# Side-chain changes in a minibinder against large ribosomal subunit protein bL25

The target is large ribosomal subunit protein bL25 from Pseudomonadota.

Target sequence: MSGTHIIDVQDRTEFGTRATRRLRTQGLIPAEVYGHGDNDHLSLNAREFTKQLRTPGFASAVVQLKSDKKNESALIQSVRRHPVSGDIIHVDFLRVSLSEEVAHAVPLHFVGAEKCPGVKAGGMFEPIRRELEIHAKVRDLPDFIEVDVSGMNLRDVIHVLDIPLPEGCKVVTDVNFTLCTVVGHGGPAGGGEEG

Starting binder sequence: SKEAAEKAAKEIEKLFKEKGLSKKEIREIFKVLEKADGDWNKAQDYLQKLGLSKEEAEFIVFNYAQPAGYKAMKKLAKKYQ

This is the structural model for those sequences.
């Protein structure tokens, strides 16, 4: 458990297409960390980082970038992949202090869909968004935002402003986007039917 | 997770006691951790200077750096204010 959000990095001194291609043949991914007035050029282990990314919540979590000289909190800003092979070719990090406010995408967890009246009446629960971008202090970032849909009827819609947010969190957008709906034709389906 | 964070804070308190740290030293640890604010080298070094291993110091820093861990660690810190 502890250490799963720690990313071992090394400073790099060679740049450009040939240098980064060489790094990738060595099993390394070129990376950058930005913020607080400094930019650092890093490399990290491709196999380990790919494995870490498979951990649920890792891409949105606060990570630590560690080397002999560096031990900093950061957010993953982007992960770029080769369009053909799918291999990770570059990573961007944002250096953060825990006290600063950031805009960051946090996963949505919809709970209670199978029990809601709309689904019982033959409707289908349909998530529209899987994440929500919020403003919060880094130390207040939740792992996810839970959205209780257990009360939804056929054709109901839950919008961004309808949900309670954890303390210290505000939605980035002022547009009241749809998060989920229960879609259906109404009326009970025969027993044993899907969806 | 919240439960894992609370368990980790209890383990950290046990560790402080095993190392024989005074209440004053524990208060200073939390001051140093709070001042670090995302840049952990000085906090890491301070913990090791007090006799914690590299791995023990990393565990403490990691739990303070995570949002859920931070909440549990602040509860712990209040016991020593």
């Amino acid at each position: 458990m502890s250490g799963t959000h720690i990313i071992d990095v090394q400073d790099r001194t060679e740049f450009g297409t040939r240098a980064t291609r060489r790094l990738r043949t060595q099993g390394l991914i070129p990376a950058e960390v930005y913020g607080h007035g400094d930019n650092d050029h890093l490399s990290l282990n491709a196999r380990e980082f790919t494995k870490q990314l498979r951990t649920p919540g890792f891409a949105s979590a606060v990570v630590q970038l560690k080397s002999d000289k560096k031990n900093e909190s950061a957010l993953i800003q982007s992960v770029r992949r080769h369009p053909v092979s799918g291999d990770i070719i570059h990573v961007d990090f944002l250096r953060v202090s825990l006290s600063e406010e950031v805009a960051h995408a946090v996963p949505l967890h919809f709970v209670g869909a199978e029990k809601c009246p709309g689904v019982k009446a033959g409707g289908m629960f349909e998530p529209i968004r899987r994440e929500l971008e919020i403003h919060a202090k880094v130390r207040d970032l939740p792992d996810f935002i839970e959205v209780d849909v257990s009360g939804m009827n056929l054709r109901d819609v839950i919008h961004v402003l309808d949900i309670p947010l954890p303390e210290g969190c505000k939605v980035v957008t002022d547009v009241n986007f749809t998060l989920c709906t229960v879609v259906g034709h109404g009326g009970p389906a025969g027993g044993g039917e899907e969806g | 997770s919240k439960e894992a964070a609370e368990k980790a804070a209890k383990e950290i308190e046990k560790l402080f006691k095993e190392k024989g740290l005074s209440k004053k030293e524990i208060r200073e640890i939390f001051k140093v951790l709070e001042k670090a604010d995302g840049d952990w080298n000085k906090a890491q070094d301070y913990l090791q200077k007090l006799g914690l291993s590299k791995e023990e110091a990393e565990f403490i820093v990691f739990n303070y750096a995570q949002p859920a861990g931070y909440k549990a660690m602040k509860k712990l810190a209040k016991k020593y204010q």

Every structure and outcome below reflects a computed view of the interface rather than a laboratory measurement.

## Gly38Asp/Phe62Leu/Pro67Asn

With Gly38Asp/Phe62Leu/Pro67Asn, the binder is predicted to grip the target far worse than the starting design, which remains the baseline until a variant improves on it. In the baseline, loop residue Gly38 forms a backbone-to-backbone hydrogen bond with target Ser73. On binder helix 4, Phe62 lies against target Ser2, His5 and Ile6, and Pro67 against target Val62, Arg139 and Leu141. The variant cannot be placed reliably, leaving the responsible change unknown.

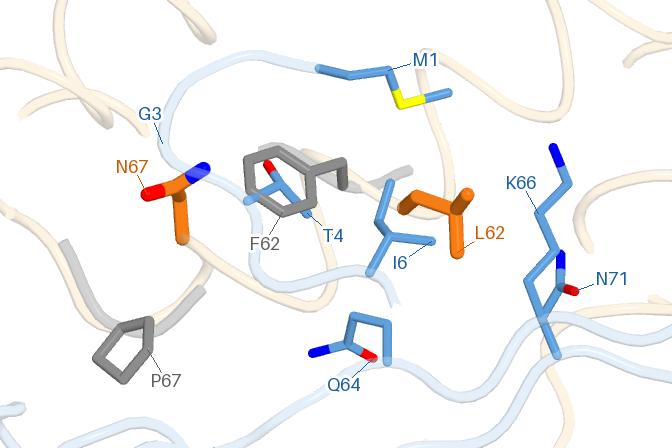
Phe62Leu and Pro67Asn, with old side chains in gray, new ones in orange, and target residues including Ile6, Gln64 and Lys66 in blue. Only one of the repeated predictions is pictured each time, with dashes for its possible hydrogen bonds; the description keeps to bonds found in a majority of the models.

## Trp40Phe/Gln66Ile

For Trp40Phe/Gln66Ile, the prediction is greatly reduced binding, with no dependable docking arrangement. Trp40, on binder helix 3, rests against target Asn71, Glu72 and Leu98 and hydrogen-bonds to target Ser73. Gln66, on helix 4, bonds to the backbone of target Val62. Neither replacement side chain can hydrogen-bond, which may explain the loss.

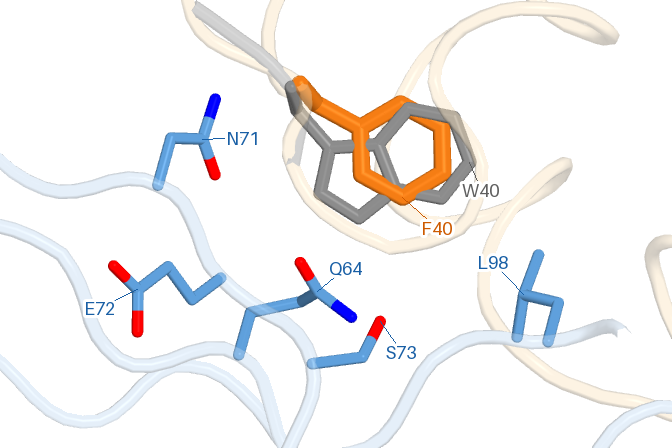
Trp40Phe with target Asn71, Glu72, Ser73 and Leu98.

## Gly38Pro/Pro67Tyr

The Gly38Pro/Pro67Tyr variant is expected to leave the binder far less able to bind, and its position is uncertain. Proline restricts the backbone and lacks an amide hydrogen, so it could disturb the pairing with target Ser73. Tyrosine's bulk at binder position 67 may also contribute.

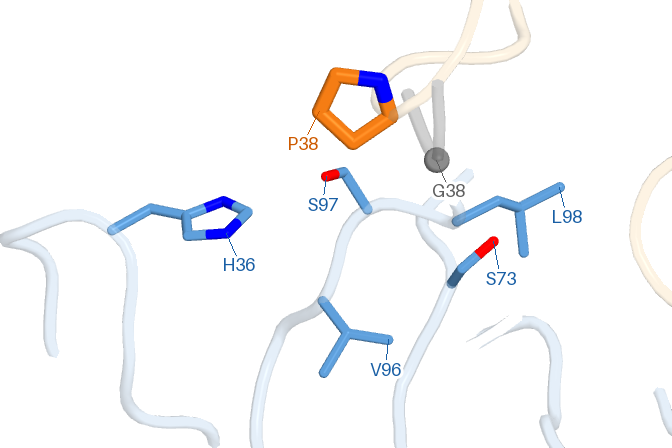
Gly38Pro with target Ser73, Val96, Ser97 and Leu98.

## Gly38Asp/Trp40Phe/Gln66Ile

The predicted effect of Gly38Asp/Trp40Phe/Gln66Ile on binding is strongly negative. Adding aspartate does not rescue the earlier Trp40Phe/Gln66Ile pair, and again no trustworthy complex emerges. Because that pair already fares badly, this variant says little about Gly38Asp itself.

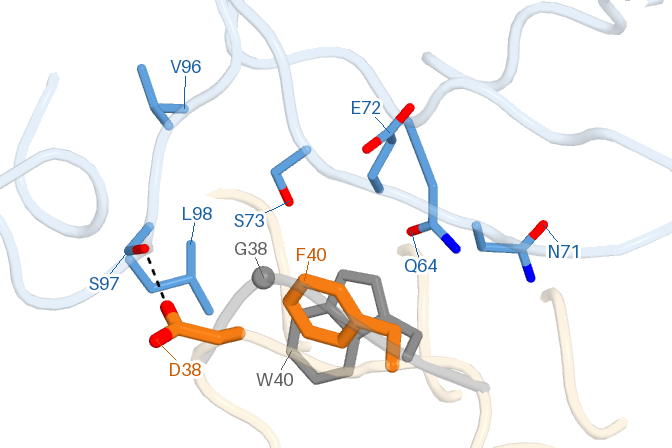
Trp40Phe and Gly38Asp with target Asn71, Ser73, Ser97 and Leu98.

## Asp37Val/Asn41Lys/Gln66Tyr

With Asp37Val/Asn41Lys/Gln66Tyr, the modelled grip is far worse and the geometry unresolved. Binder loop residue Asp37 forms a salt bridge with target Arg139 and hydrogen bonds with target Ser99 and the Leu98 and Ser99 backbone. A valine side chain can supply none of these, making it a plausible cause. However, the other changes also alter hydrogen-bonding residues, including helix 3 residue Asn41, which reaches the backbone of target Lys69.

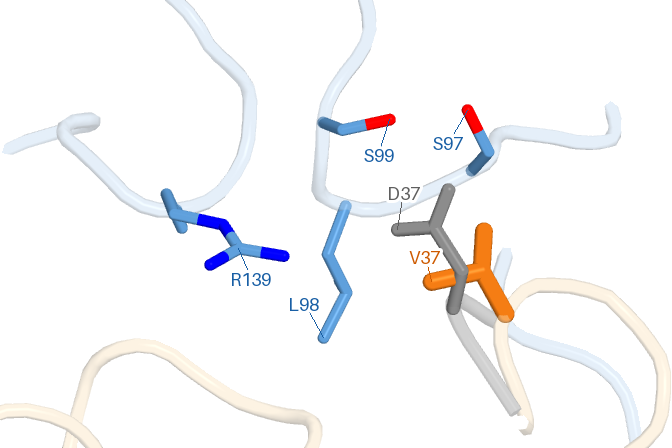
Asp37Val overlaid on the baseline pose, with target Ser97, Leu98, Ser99 and Arg139.

## Asp37Arg/Asn41Glu/Val61Ile

For Asp37Arg/Asn41Glu/Val61Ile, the prediction is sharply reduced binding, without a settled placement. Arginine would bring positive charge toward target Arg139, probably turning attraction into repulsion. Its cost cannot be separated from that of altering binder Asn41 or Val61, a helix 4 residue that only grazes target Gln64.

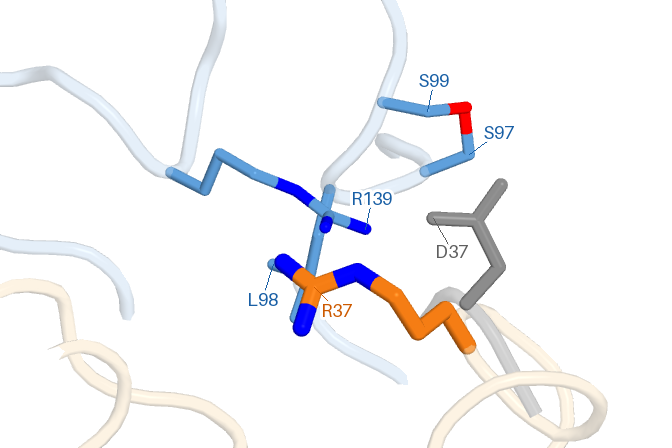
Asp37Arg overlaid on the baseline pose, with target Ser97, Leu98, Ser99 and Arg139.

## Glu34Lys/Trp40Tyr/Gln66Arg

The Glu34Lys/Trp40Tyr/Gln66Arg variant is expected to be far less able to bind. Glu34, on binder helix 2, pairs with target Arg139, which lysine could repel. Tyrosine keeps an aromatic ring at binder position 40 but shrinks it and relocates the hydrogen-bond donor. With the new contacts undetermined, any of the changes could be responsible.

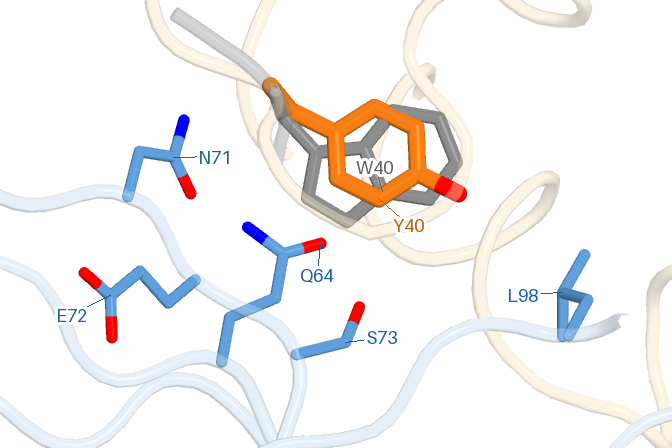
Trp40Tyr with target Asn71, Glu72, Ser73 and Leu98.

## Asn41Lys/Gln66Leu

The computed effect of Asn41Lys/Gln66Leu on binding is negative. Binder Lys41 leans on target Lys69 without the former backbone hydrogen bond, and binder Leu66 touches target His5 instead of bonding to target Val62. Binder Gln44 gains a hydrogen bond to target Asn71, but binder Asp39 now sits near the similarly charged target Glu72. The lost bonds and added repulsion appear to outweigh the gains.

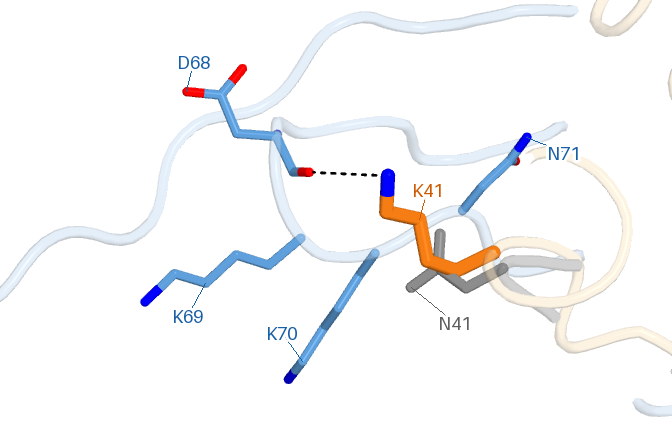
Asn41Lys with target Asp68, Lys69, Lys70 and Asn71.

## Glu55Ala/Phe62Met/Pro67Phe

With Glu55Ala/Phe62Met/Pro67Phe, all on helix 4, the binder is predicted to grip far worse and has no well-defined orientation. Binder Glu55 makes no persistent target contact in the baseline. Losing the ring at position 62 or adding bulk at 67 therefore seems likelier to matter, although neither is isolated.

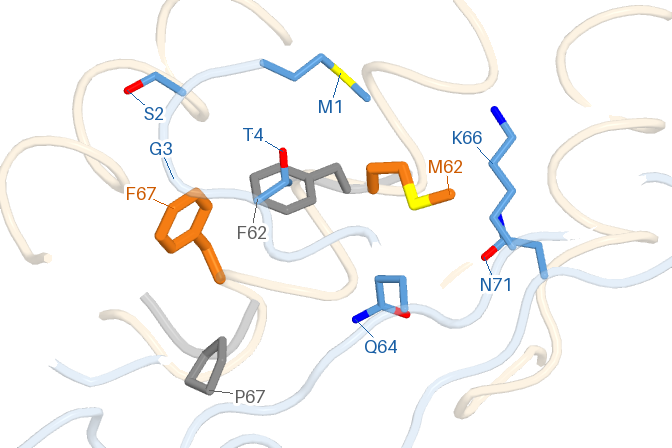
Phe62Met and Pro67Phe with target Ser2, Thr4, Gln64 and Lys66.

## Phe59His/Gln66Thr

For Phe59His/Gln66Thr, the prediction is much weaker binding, with no reliable complex. Threonine is polar but may be too short to reach the backbone of target Val62. Phe59, on binder helix 4, only brushes target Ser2, so its contacts explain little.

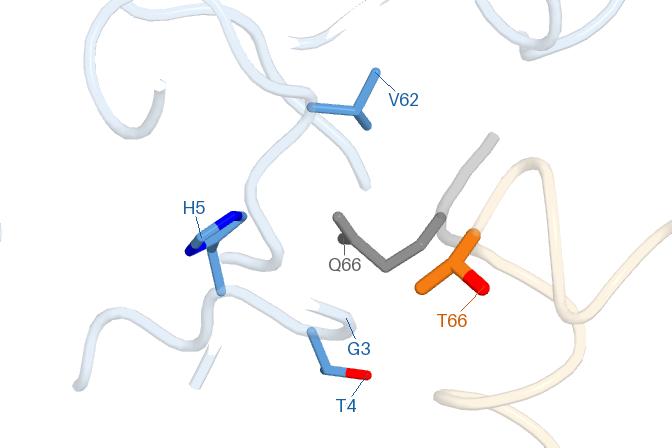
Gln66Thr with target Gly3, Thr4, His5 and Val62.

## Gln44Leu/Phe62Gln/Pro67Asn

The Gln44Leu/Phe62Gln/Pro67Asn variant is expected to leave the binder better able to bind, and it becomes the baseline. Leu44, on binder helix 3, settles against target Asn71, which glutamine scarcely reaches. Binder Gln62 keeps contact with target Ser2 and Ile6 and bonds to the backbone of target Gly3.

Binder Asn67 hydrogen-bonds to the backbone of target Val138, Arg139 and Leu141, which proline's side chain cannot do. Binder Asn41 also gains a bond to the backbone of target Asn71. Together, the gains seem to outweigh losing the salt bridge from binder Glu34 to target Arg139 and the bond from binder Gln66 to target Val62. Pro67Asn also appears in the first variant, so its companions evidently matter.

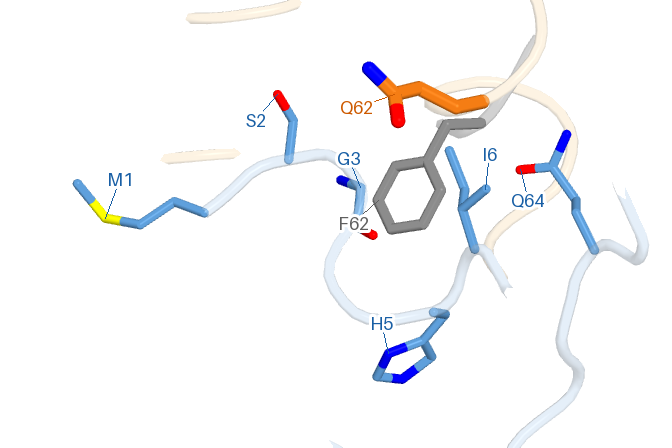
Phe62Gln with target Ser2, Gly3, His5 and Ile6.

## Asp39Glu/Gln62Phe

The predicted effect of Asp39Glu/Gln62Phe on binding is positive, and both changes join the baseline. The restored binder Phe62 lies against target Ile6, Gln64, Lys66 and Asn71, a shifted footprint compared with the starting design. Its flat ring may suit both the isoleucine and the hydrocarbon stems of these polar residues. Binder loop residue Glu39 only skims target His36 and Asn71, although a contribution cannot be excluded.

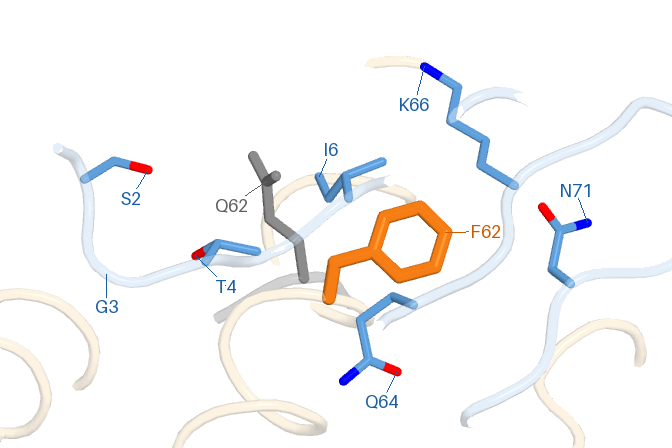
Gln62Phe with target Ile6, Gln64, Lys66 and Asn71.

## Leu44His/Asn63Gln/Tyr64Trp

With Leu44His/Asn63Gln/Tyr64Trp, the modelled grip is far worse. Binder His44 makes only marginal contact with target Asn71, and binder Asn41 loses its hydrogen bonds to that residue. On helix 4, the longer Gln63 forfeits the bond to target Thr4, while Trp64 bonds through its backbone to target Arg139. The losses around target Asn71 and Thr4 plausibly dominate.

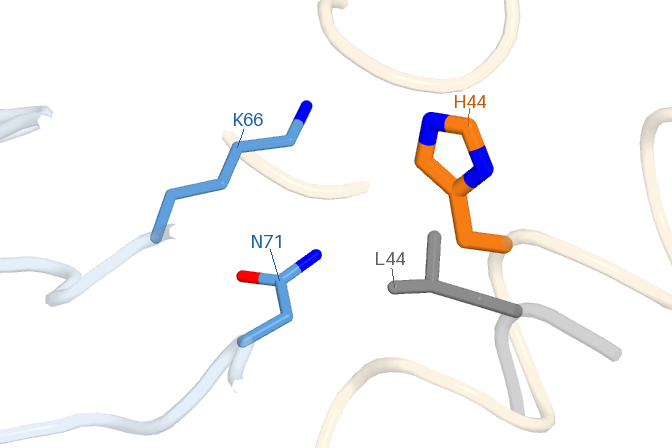
Leu44His with target Lys66 and Asn71.

## Trp40Phe/Asn41Glu/Phe62Ile

For Trp40Phe/Asn41Glu/Phe62Ile, the prediction is greatly reduced binding, with the placement in doubt. All three replaced residues contact target Asn71. Removing the side-chain hydrogen-bond donors at binder positions 40 and 41, along with the ring at 62, probably undermines this shared patch.

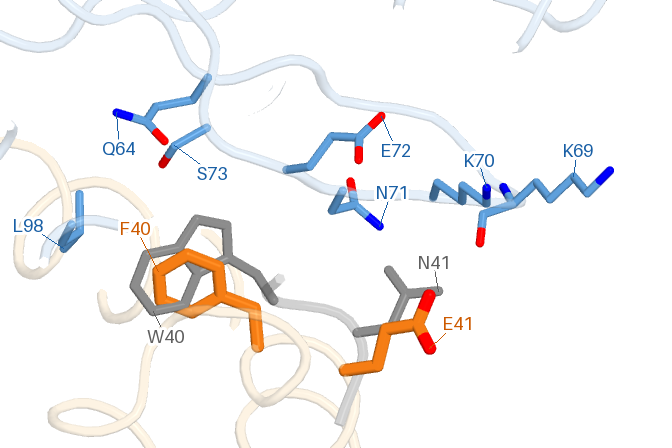
Trp40Phe and Asn41Glu overlaid on the baseline pose, with target Lys69, Asn71, Ser73 and Leu98.

## Asp37Gln/Phe62Ile

The Asp37Gln/Phe62Ile variant is expected to be far less able to bind, and its contacts cannot be assigned. Glutamine can hydrogen-bond but lacks the charge to pair with target Arg139, while isoleucine offers less surface than phenylalanine. Either could account for the loss, and the baseline stands.

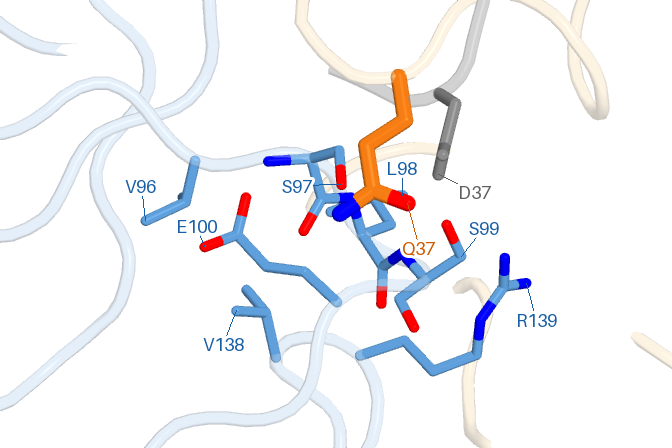
Asp37Gln overlaid on the baseline pose, with target Ser97, Leu98, Ser99 and Arg139.

## Asp39Glu/Gln44Leu/Pro67Asn

The best design carries Asp39Glu/Gln44Leu/Pro67Asn, with Phe62 restored. It is predicted to bind far better than the starting design, and its interface is modelled with confidence.

Final binder sequence: SKEAAEKAAKEIEKLFKEKGLSKKEIREIFKVLEKADGEWNKALDYLQKLGLSKEEAEFIVFNYAQNAGYKAMKKLAKKYQ

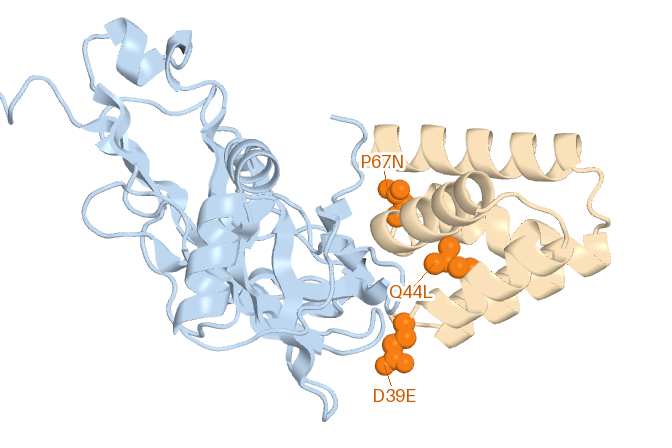
The final complex, with the target in pale blue, the binder in pale orange and side chains that differ from the start as orange spheres.

## What the predictions favor

The predictions favor hydrogen bonds to the target backbone, supported by aromatic and aliphatic packing. Every variant combines changes, so preferences at individual positions remain inferences.

In the binder loop, they favor aspartate at 37, facing target Leu98, Ser99 and Arg139, and glycine at 38, beside target Ser73. Helix 3 engages target Asn71 and its neighbors through a large aromatic hydrogen-bond donor (Trp40), a short amide (Asn41) and a nonpolar side chain (Leu44).

On helix 4, they favor phenylalanine at 62 and amides at 63, 66 and 67. In the final model, these amides bond respectively to target Thr4, to target His5, Val62 and Gln64, and, judging from the variant that introduces Asn67 into the baseline, probably to the backbone around target Arg139. Binder Lys54 and Glu58, neither of which is varied, form salt bridges with target Asp68 and Lys66, respectively.

The predictions disfavor combinations that remove the negative charge at binder position 37, replace Gly38, shrink Trp40, charge position 41, replace Gln66, or put an aromatic ring at 67.